Student: The target is the DUF3244 domain-containing protein from Prevotella sp. P3-122: MDIYLHFDRTFTELGGVVRTPPAPISVTQSDHVFTFAEYLAGETIEVVSDDTIVYTSIIGEDGTVVVPDDLTGDFTLVLYVGDKMYSAEVEL

The starting nanobody, numbered sequentially along its chain, is: QVQLQESGGGLVQAGGSLRLSCAASGSISSHYIMTWYRQAPGKQREWVATMFVNGGLNYASSVEGRFTLSRDNAKNTVYLQMNSLKPEDTAVYYCNLFIALREYWGQGTQVTVSS

Structure prediction before any mutation:
């Protein structure tokens, strides 16, 4: 299933707003496996529930992140790239 | 809830140095982004420097080479070492913490650089 992580903010501007937001980042989800483009290898992801980071990982060299099977329900998937943050709601 | 407290501001002569601290209270994840902003009288608040989750650092061009970010993870504290201070650095400095999709602000600390 294709998911689109939308630009949320930048951390080098007050308020995080940019004049022209970057395009969304496409990610493929299969169960608890998320597949990113390989150029994103090494970037940080977080899985957030309410105000809590419940999982964090580095995107693998093959572009994959495997979220633990015991995390179930609705979460926010967060991706940091450079000074920017992207996010989407996901179901696990 | 997270509370932030800036400290280390004051009055200093041009060319001098100050070290600002931003301390987060409570038990928080080490996965945070800490940003310093400043606001001079009659001006808009401006970005100064950011420490990213991965420890990466980025500085505004007006302060690069003079200001240095560092952190003490055991104390949940980020420092801004300000060297070669100029009168145009006079401002209230604010720290900002971003963690788990929530943003927190400190109250600010005044820095005054006299010529």
């Amino acid at each position: 299933m294709d998911i689109y992580l939308h630009f949320d903010r930048t951390f080098t501007e007050l308020g995080g707003v940019v004049r022209t937001p970057p395009a969304p980042i496409s990610v493929t989800q299969s169960d608890h496996v998320f597949t990113f483009a390989e150029y994103l290898a090494g970037e940080t992801i977080e899985v957030v529930s309410d105000d809590t980071i419940v999982y964090t990982s580095i995107i693998g060299e093959d572009g994959t992140v495997v979220v633990p099977d015991d995390l179930t329900g609705d979460f926010t998937l967060v991706l940091y790239v450079g000074d920017k943050m992207y996010s989407a709601e996901v179901e696990l | 809830q997270v509370q932030l407290q800036e400290s280390g501001g004051g009055l200093v002569q041009a060319g001098g140095s100050l070290r600002l601290s931003c301390a987060a209270s409570g038990s928080i994840s080490s996965h945070y982004i800490m940003t310093w902003y400043r606001q001079a009288p009659g001006k808009q608040r401006e970005w100064v420097a950011t420490m990213f989750v991965n420890g990466g650092l980025n500085y505004a061009s007006s302060v690069e080479g003079r200001f240095t970010l560092s952190r003490d993870n055991a104390k949940n504290t980020v420092y801004l070492q300000m060297n070669s201070l100029k009168p145009e650095d006079t401002a209230v400095y604010y720290c900002n913490l971003f963690i788990a999709l929530r943003e927190y602000w400190g109250q600010g600390t005044q820095v005054t650089v006299s010529s």

Tutor: Every structure and binding outcome here comes from prediction, not from measurement.

Student: The binder's Ile33, in CDR1, rests against the target's Phe11 and Tyr80. What happens to binding with I33L?

Tutor: It is predicted to deteriorate, so the starting design remains our reference. Leucine keeps Phe11 but loses Tyr80. The two side chains are equal in size, which suggests that isoleucine's branching is what lets it reach both rings.

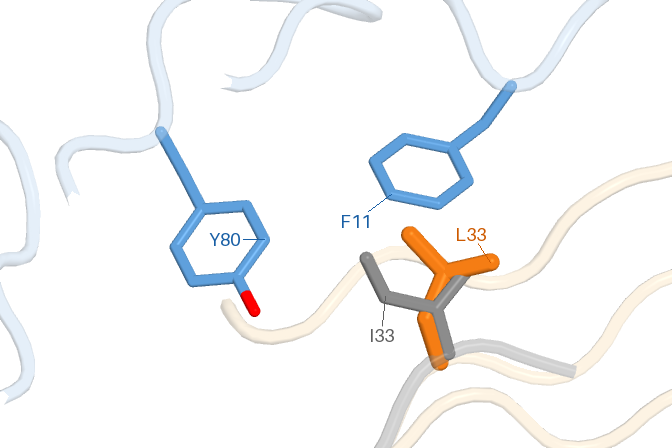
I33L beside the target's Phe11 and Tyr80, with the old side chain gray, the new one orange and target residues blue. Dashes in these pictures mark polar contacts in a single prediction; the text follows the consensus of the predictions, so the two can differ.

Student: Thr35, also in CDR1, only grazes the target's Phe11. Could T35I weaken the interaction?

Tutor: Unlikely; predicted binding stays similar, and the reference keeps threonine. Isoleucine does settle against Phe11, but extra nonpolar contact with this already well-covered ring apparently adds little.

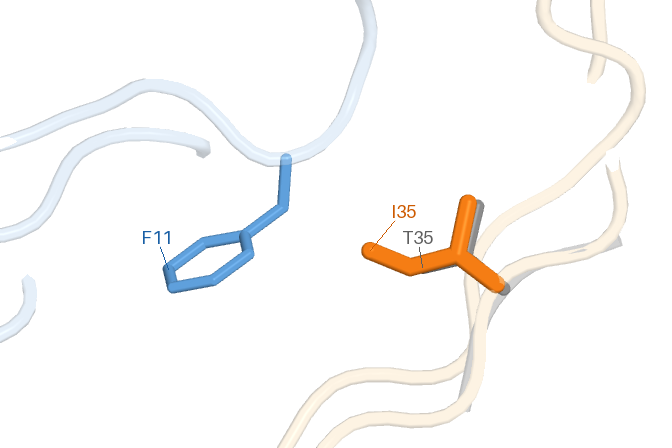
T35I with the target's Phe11.

Student: In CDR2, Phe52 lies against the target's loop residues Phe11 and Asp83. Does F52L do anything to binding?

Tutor: Yes, it strengthens predicted binding and becomes the reference. Leucine keeps Asp83 and gives up Phe11, which the binder's Thr50 now leans against. Perhaps the smaller side chain lets CDR2 sit more comfortably between these loops.

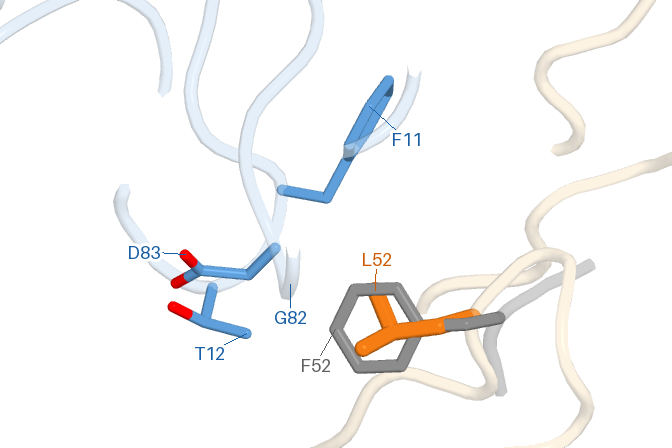
F52L with the target's Phe11, Thr12, Gly82 and Asp83.

Student: Thr50 also hydrogen-bonds to the backbone of the target's Phe11. Leu52 touches Asp83, and Ile99 in CDR3 brushes the target's Ile53. What happens with T50S+L52P+I99K?

Tutor: Predicted binding deteriorates sharply, and the reference stands. Ser50 keeps the hydrogen bond but loses the packing, Pro52 leaves Asp83 and just skims Gly82, and Lys99 meets Ile53. New hydrogen bonds, from the binder's Trp47 to the target's Phe11 backbone and from Asn54 to Glu43 and the Tyr80 backbone, do not compensate. Looser CDR2 packing may be responsible, but no mutation is isolated.

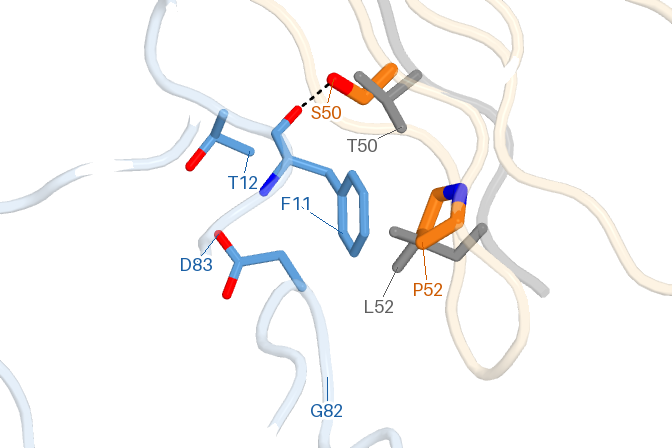
T50S and L52P with the target's Phe11, Thr12, Gly82 and Asp83.

Student: His31 in CDR1 touches the target's Thr56, while Leu52 meets Asp83 and Ile99 grazes Ile53. Could H31Y+L52F+I99V weaken the interaction?

Tutor: Yes, the prediction is weaker, so we keep the reference. Tyr31 and Val99 make much the same contacts as their predecessors. Phe52 regains Phe11 while the binder's Thr50 loses its packing there. That reverses the earlier favorable mutation and plausibly explains the decline, though the others may contribute.

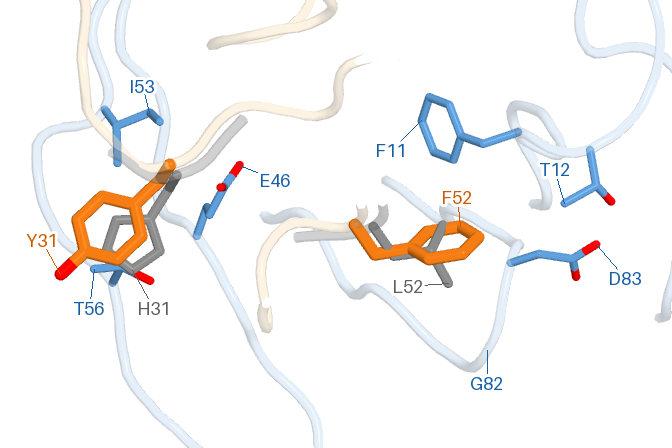
L52F and H31Y with target residues including Phe11, Thr56 and Asp83.

Student: Phe98 in CDR3 sits against the target's Arg9, Phe11 and Met85. Does F98R do anything to binding?

Tutor: Yes, it greatly weakens predicted binding and is discarded. Arginine abandons those partners for a salt bridge with the target's Asp8. The binder's His31 gains Glu46 and Ala100 trades Asp51 for Val48, while Leu101 loses Val78 and Met85. The ring seems to anchor CDR3 in a way the salt bridge cannot replace.

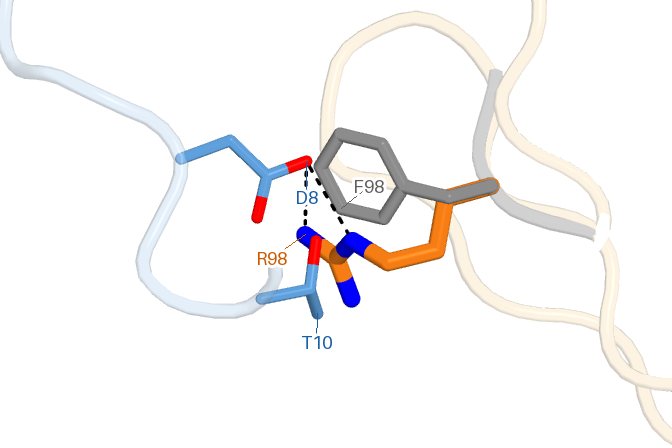
F98R with the target's Asp8 and Thr10, the old binder laid onto the new pose.

Student: The binder's Val53, in CDR2, lies against the target's strand residues Thr44 and Tyr80. What happens with V53Y?

Tutor: Predicted binding falls steeply, so valine stays. The variant cannot be placed reliably on the target, leaving no new contacts to interpret. Tyrosine may simply be too bulky for this spot.

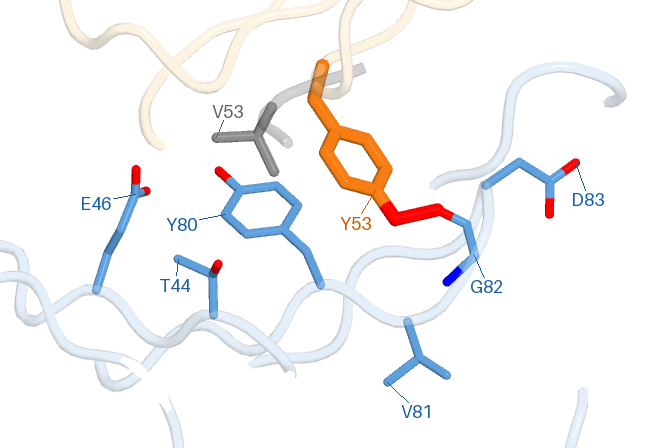
V53Y with target residues including Thr44, Tyr80 and Asp83.

Student: Glu103 in CDR3 hardly reaches the target's Arg9. Could E103D weaken the interaction?

Tutor: Unlikely; it is predicted to strengthen it, giving a new reference. Aspartate forms a salt bridge with Arg9, although the binder's Arg45 loses the target's Leu14 and Ala100 loses Ile53. The charge is unchanged, so the shorter side chain presumably positions it better.

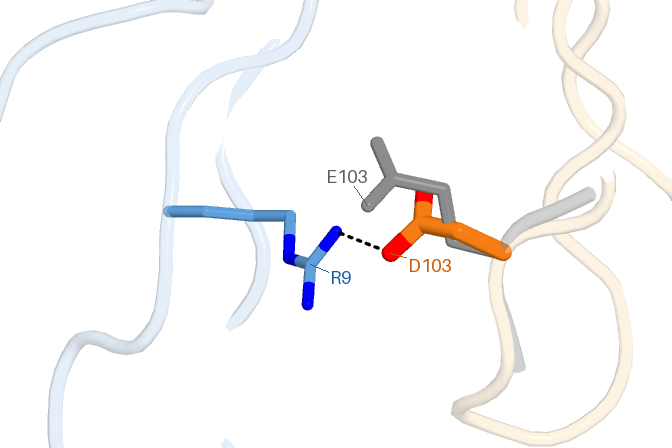
E103D with the target's Arg9.

Student: Ile99 still makes only glancing contact with the target's Ile53. Does I99V alone do anything?

Tutor: Not really; it is neutral in the prediction, and the reference is unchanged. Valine grazes Ile53 too, so the carbon it lacks probably contributed little.

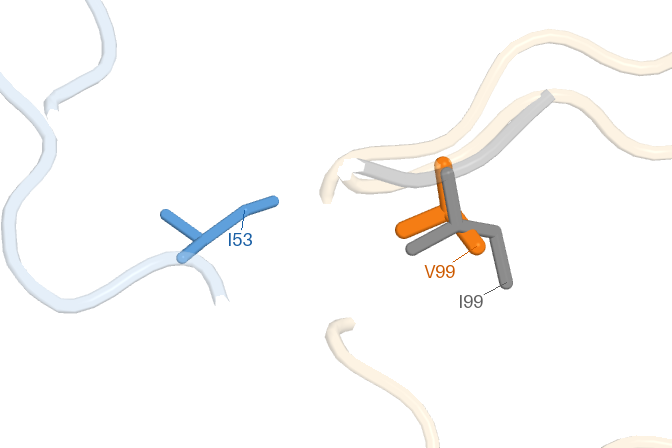
I99V with the target's Ile53.

Student: Leu52 touches the target's Asp83, Phe98 meets Arg9, Phe11 and Met85, and Asp103 pairs with Arg9. What happens with L52S+F98Y+D103S?

Tutor: Binding is predicted to deteriorate badly, with no dependable placement, and the reference holds. Ser52 offers less nonpolar surface, Tyr98 brings a hydroxyl into a largely nonpolar site, and Ser103 lacks the charge for a salt bridge. Any of these could matter.

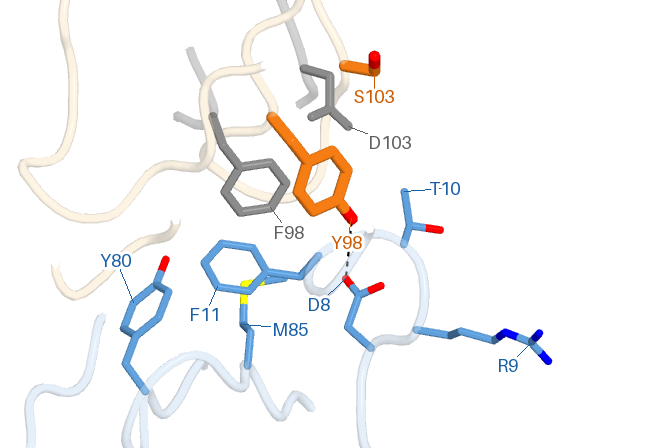
F98Y and D103S with target residues including Arg9, Phe11 and Met85.

Student: His31 rests on the target's Thr56, Phe98 on Arg9, Phe11 and Met85, and Ala100 in CDR3 on Asp51 and Thr52. Could H31W+F98V+A100Q weaken the interaction?

Tutor: Yes, the predicted loss is large, so none is kept. The complex is too uncertain to show contacts. Valine may leave a gap where the ring was, while tryptophan and glutamine may crowd their neighbors; these effects cannot be separated.

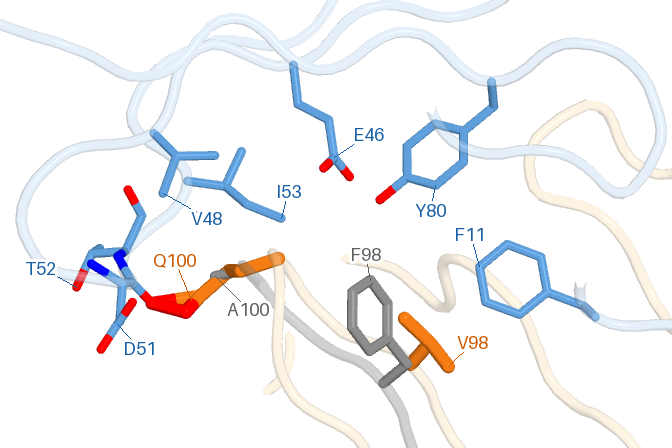
A100Q and F98V with target residues including Phe11, Asp51 and Thr52.

Student: Ser29 in CDR1 and Ile99 both skim the target's Ile53, and His31 touches Thr56. Does S29G+H31V+I99Y do anything to binding?

Tutor: Yes, predicted binding strengthens, and all three enter the reference. Gly29 makes no lasting contact, but Val31 meets both Ile53 and Thr56, and Tyr99 lies against Ile53. The binder's Phe98 gains Tyr80, while its Val53 loses Thr44. Better coverage of the target's nonpolar Ile53 is a plausible reason, though the credit belongs to the set.

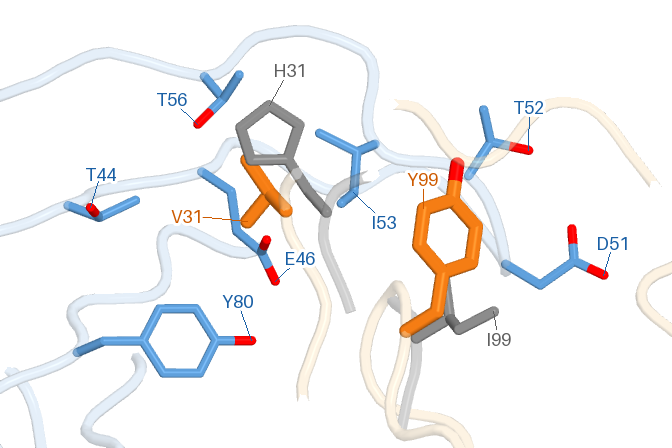
H31V and I99Y with target residues including Ile53, Thr56 and Tyr80.

Student: Leu101 in CDR3 nestles among the target's Val48, Thr76, Val78 and Met85. What happens with L101E?

Tutor: Predicted binding drops heavily, and leucine stays. No trustworthy arrangement emerges. Those strand residues form a mostly hydrophobic patch, where a carboxylate would probably shed water without finding a positive partner.

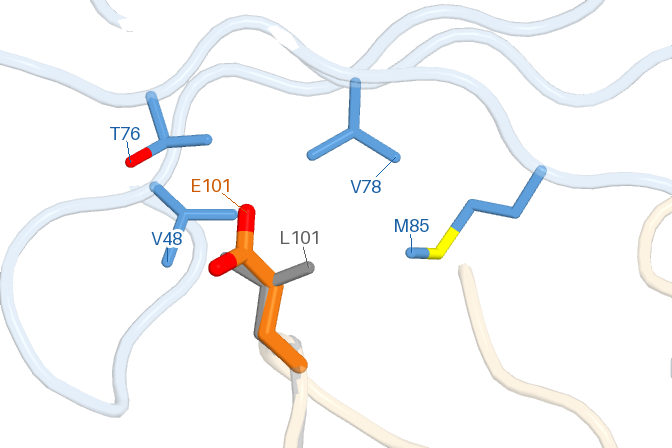
L101E with the target's Val48, Thr76, Val78 and Met85, the variant laid onto the earlier design's pose.

Student: Leu52 sits against the target's acidic Asp83. Could L52K weaken the interaction?

Tutor: Yes, the prediction is much weaker, so the reference stands. Lysine touches Asp83 without forming a salt bridge, and the binder's Val53 regains Thr44. The contacts do not explain so large a loss; perhaps lysine's charge is partly buried and left unpaired.

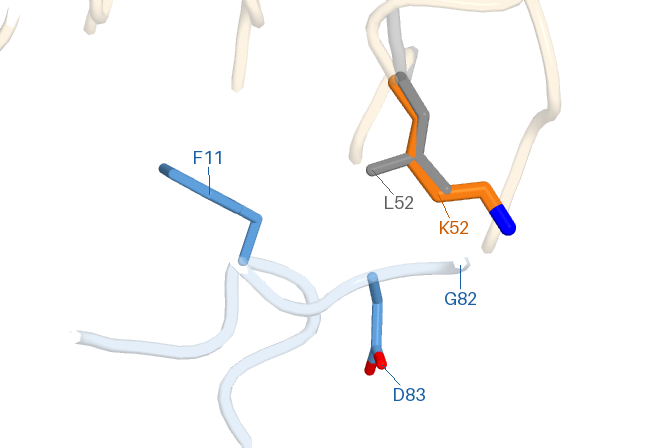
L52K with the target's Phe11, Gly82 and Asp83.

Student: Besides Leu52 on the target's Asp83, Tyr59 in CDR2 brushes Leu14, and Asp103 pairs with Arg9. Does L52I+Y59V+D103R do anything?

Tutor: Yes, it severely weakens predicted binding and is set aside. The binder's position becomes uncertain. Arg103 would face the target's Arg9 with a like charge, making repulsion a reasonable suspect, but the altered shapes at 52 and 59 could also matter.

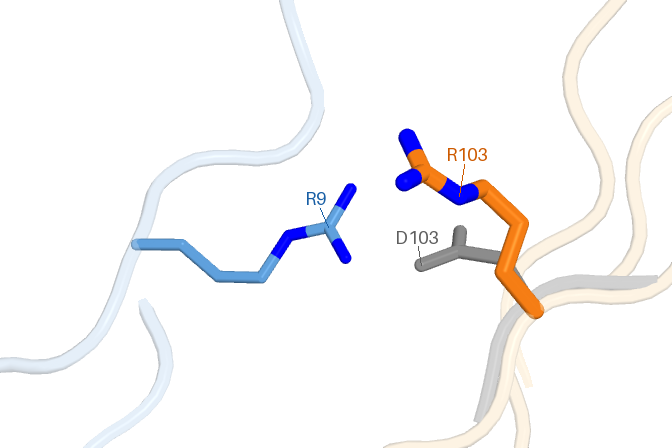
D103R with the target's Arg9, the variant laid onto the earlier design's pose.

Student: Val31 touches the target's Ile53 and Thr56, Phe98 meets Arg9, Phe11, Tyr80 and Met85, and Tyr104 in CDR3 has no persistent contact. What happens with V31L+F98L+Y104F?

Tutor: Predicted binding deteriorates greatly, and the reference remains. Leu31 loses Ile53, Leu98 loses Arg9 and Tyr80, and Phe104 stays out of contact. Elsewhere, the binder's Trp47 leaves Leu14 and hydrogen-bonds to the Phe11 backbone, Leu52 replaces Thr50 in packing against Phe11, and Val53 regains Thr44. Reduced coverage at 31 and 98 may explain the loss, though neither is isolated.

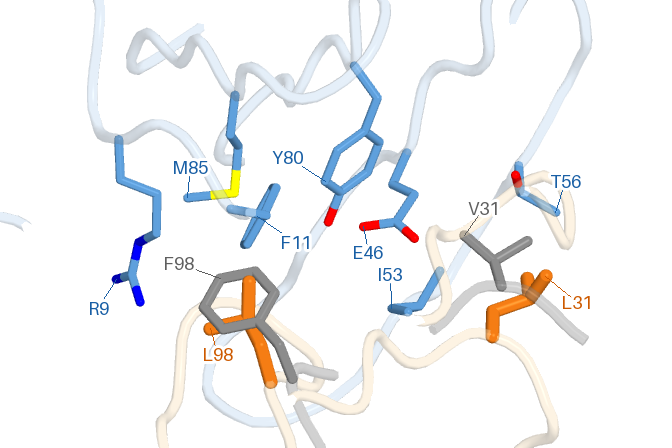
F98L and V31L with target residues including Arg9, Ile53 and Tyr80.

Student: Which design comes out best overall?

Tutor: The one carrying S29G+H31V+F52L+I99Y+E103D. It has a confidently modelled interface and far better predicted binding than the start: QVQLQESGGGLVQAGGSLRLSCAASGSIGSVYIMTWYRQAPGKQREWVATMLVNGGLNYASSVEGRFTLSRDNAKNTVYLQMNSLKPEDTAVYYCNLFYALRDYWGQGTQVTVSS

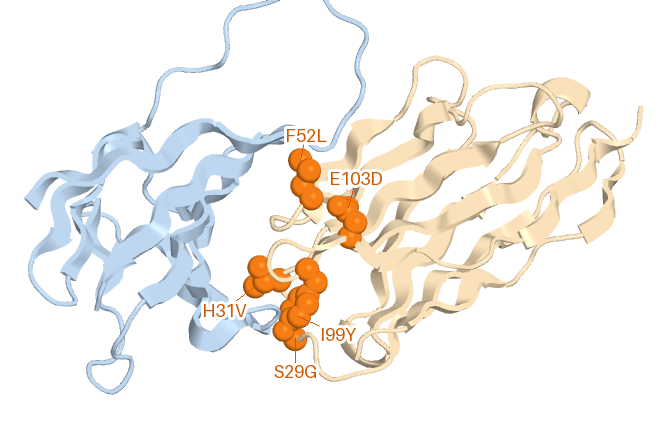
The final complex, with the target pale blue, the binder pale orange and side chains that differ from the start as orange spheres.

Student: So what does this target want from a binder?

Tutor: The predictions favor well-fitted nonpolar side chains and a precisely placed acid. In the binder's CDR3, they favor phenylalanine at 98 against the target's Arg9, Phe11, Tyr80 and Met85, leucine at 101 on the patch around Val48 and Val78, and aspartate at 103 to pair with Arg9.

In CDR1 and CDR2, they favor isoleucine at 33 spanning the target's Phe11 and Tyr80, leucine at 52 beside Asp83, and compact valine at 53 against Tyr80. The binder's Thr50 hydrogen-bonds to the Phe11 backbone, with Trp47 and Asn58 supporting that same target loop. Valine at 31 and tyrosine at 99 cover the target's Ile53, though they are favored only as a set with glycine at 29.

The predictions argue against arginine at 98, glutamate at 101, lysine at 52 and a bulky ring at 53. Every variant that replaces Phe98 or removes the negative charge at 103 fares far worse, although most carry other mutations too. A new contact alone is no guarantee of better predicted binding, especially when it costs existing packing.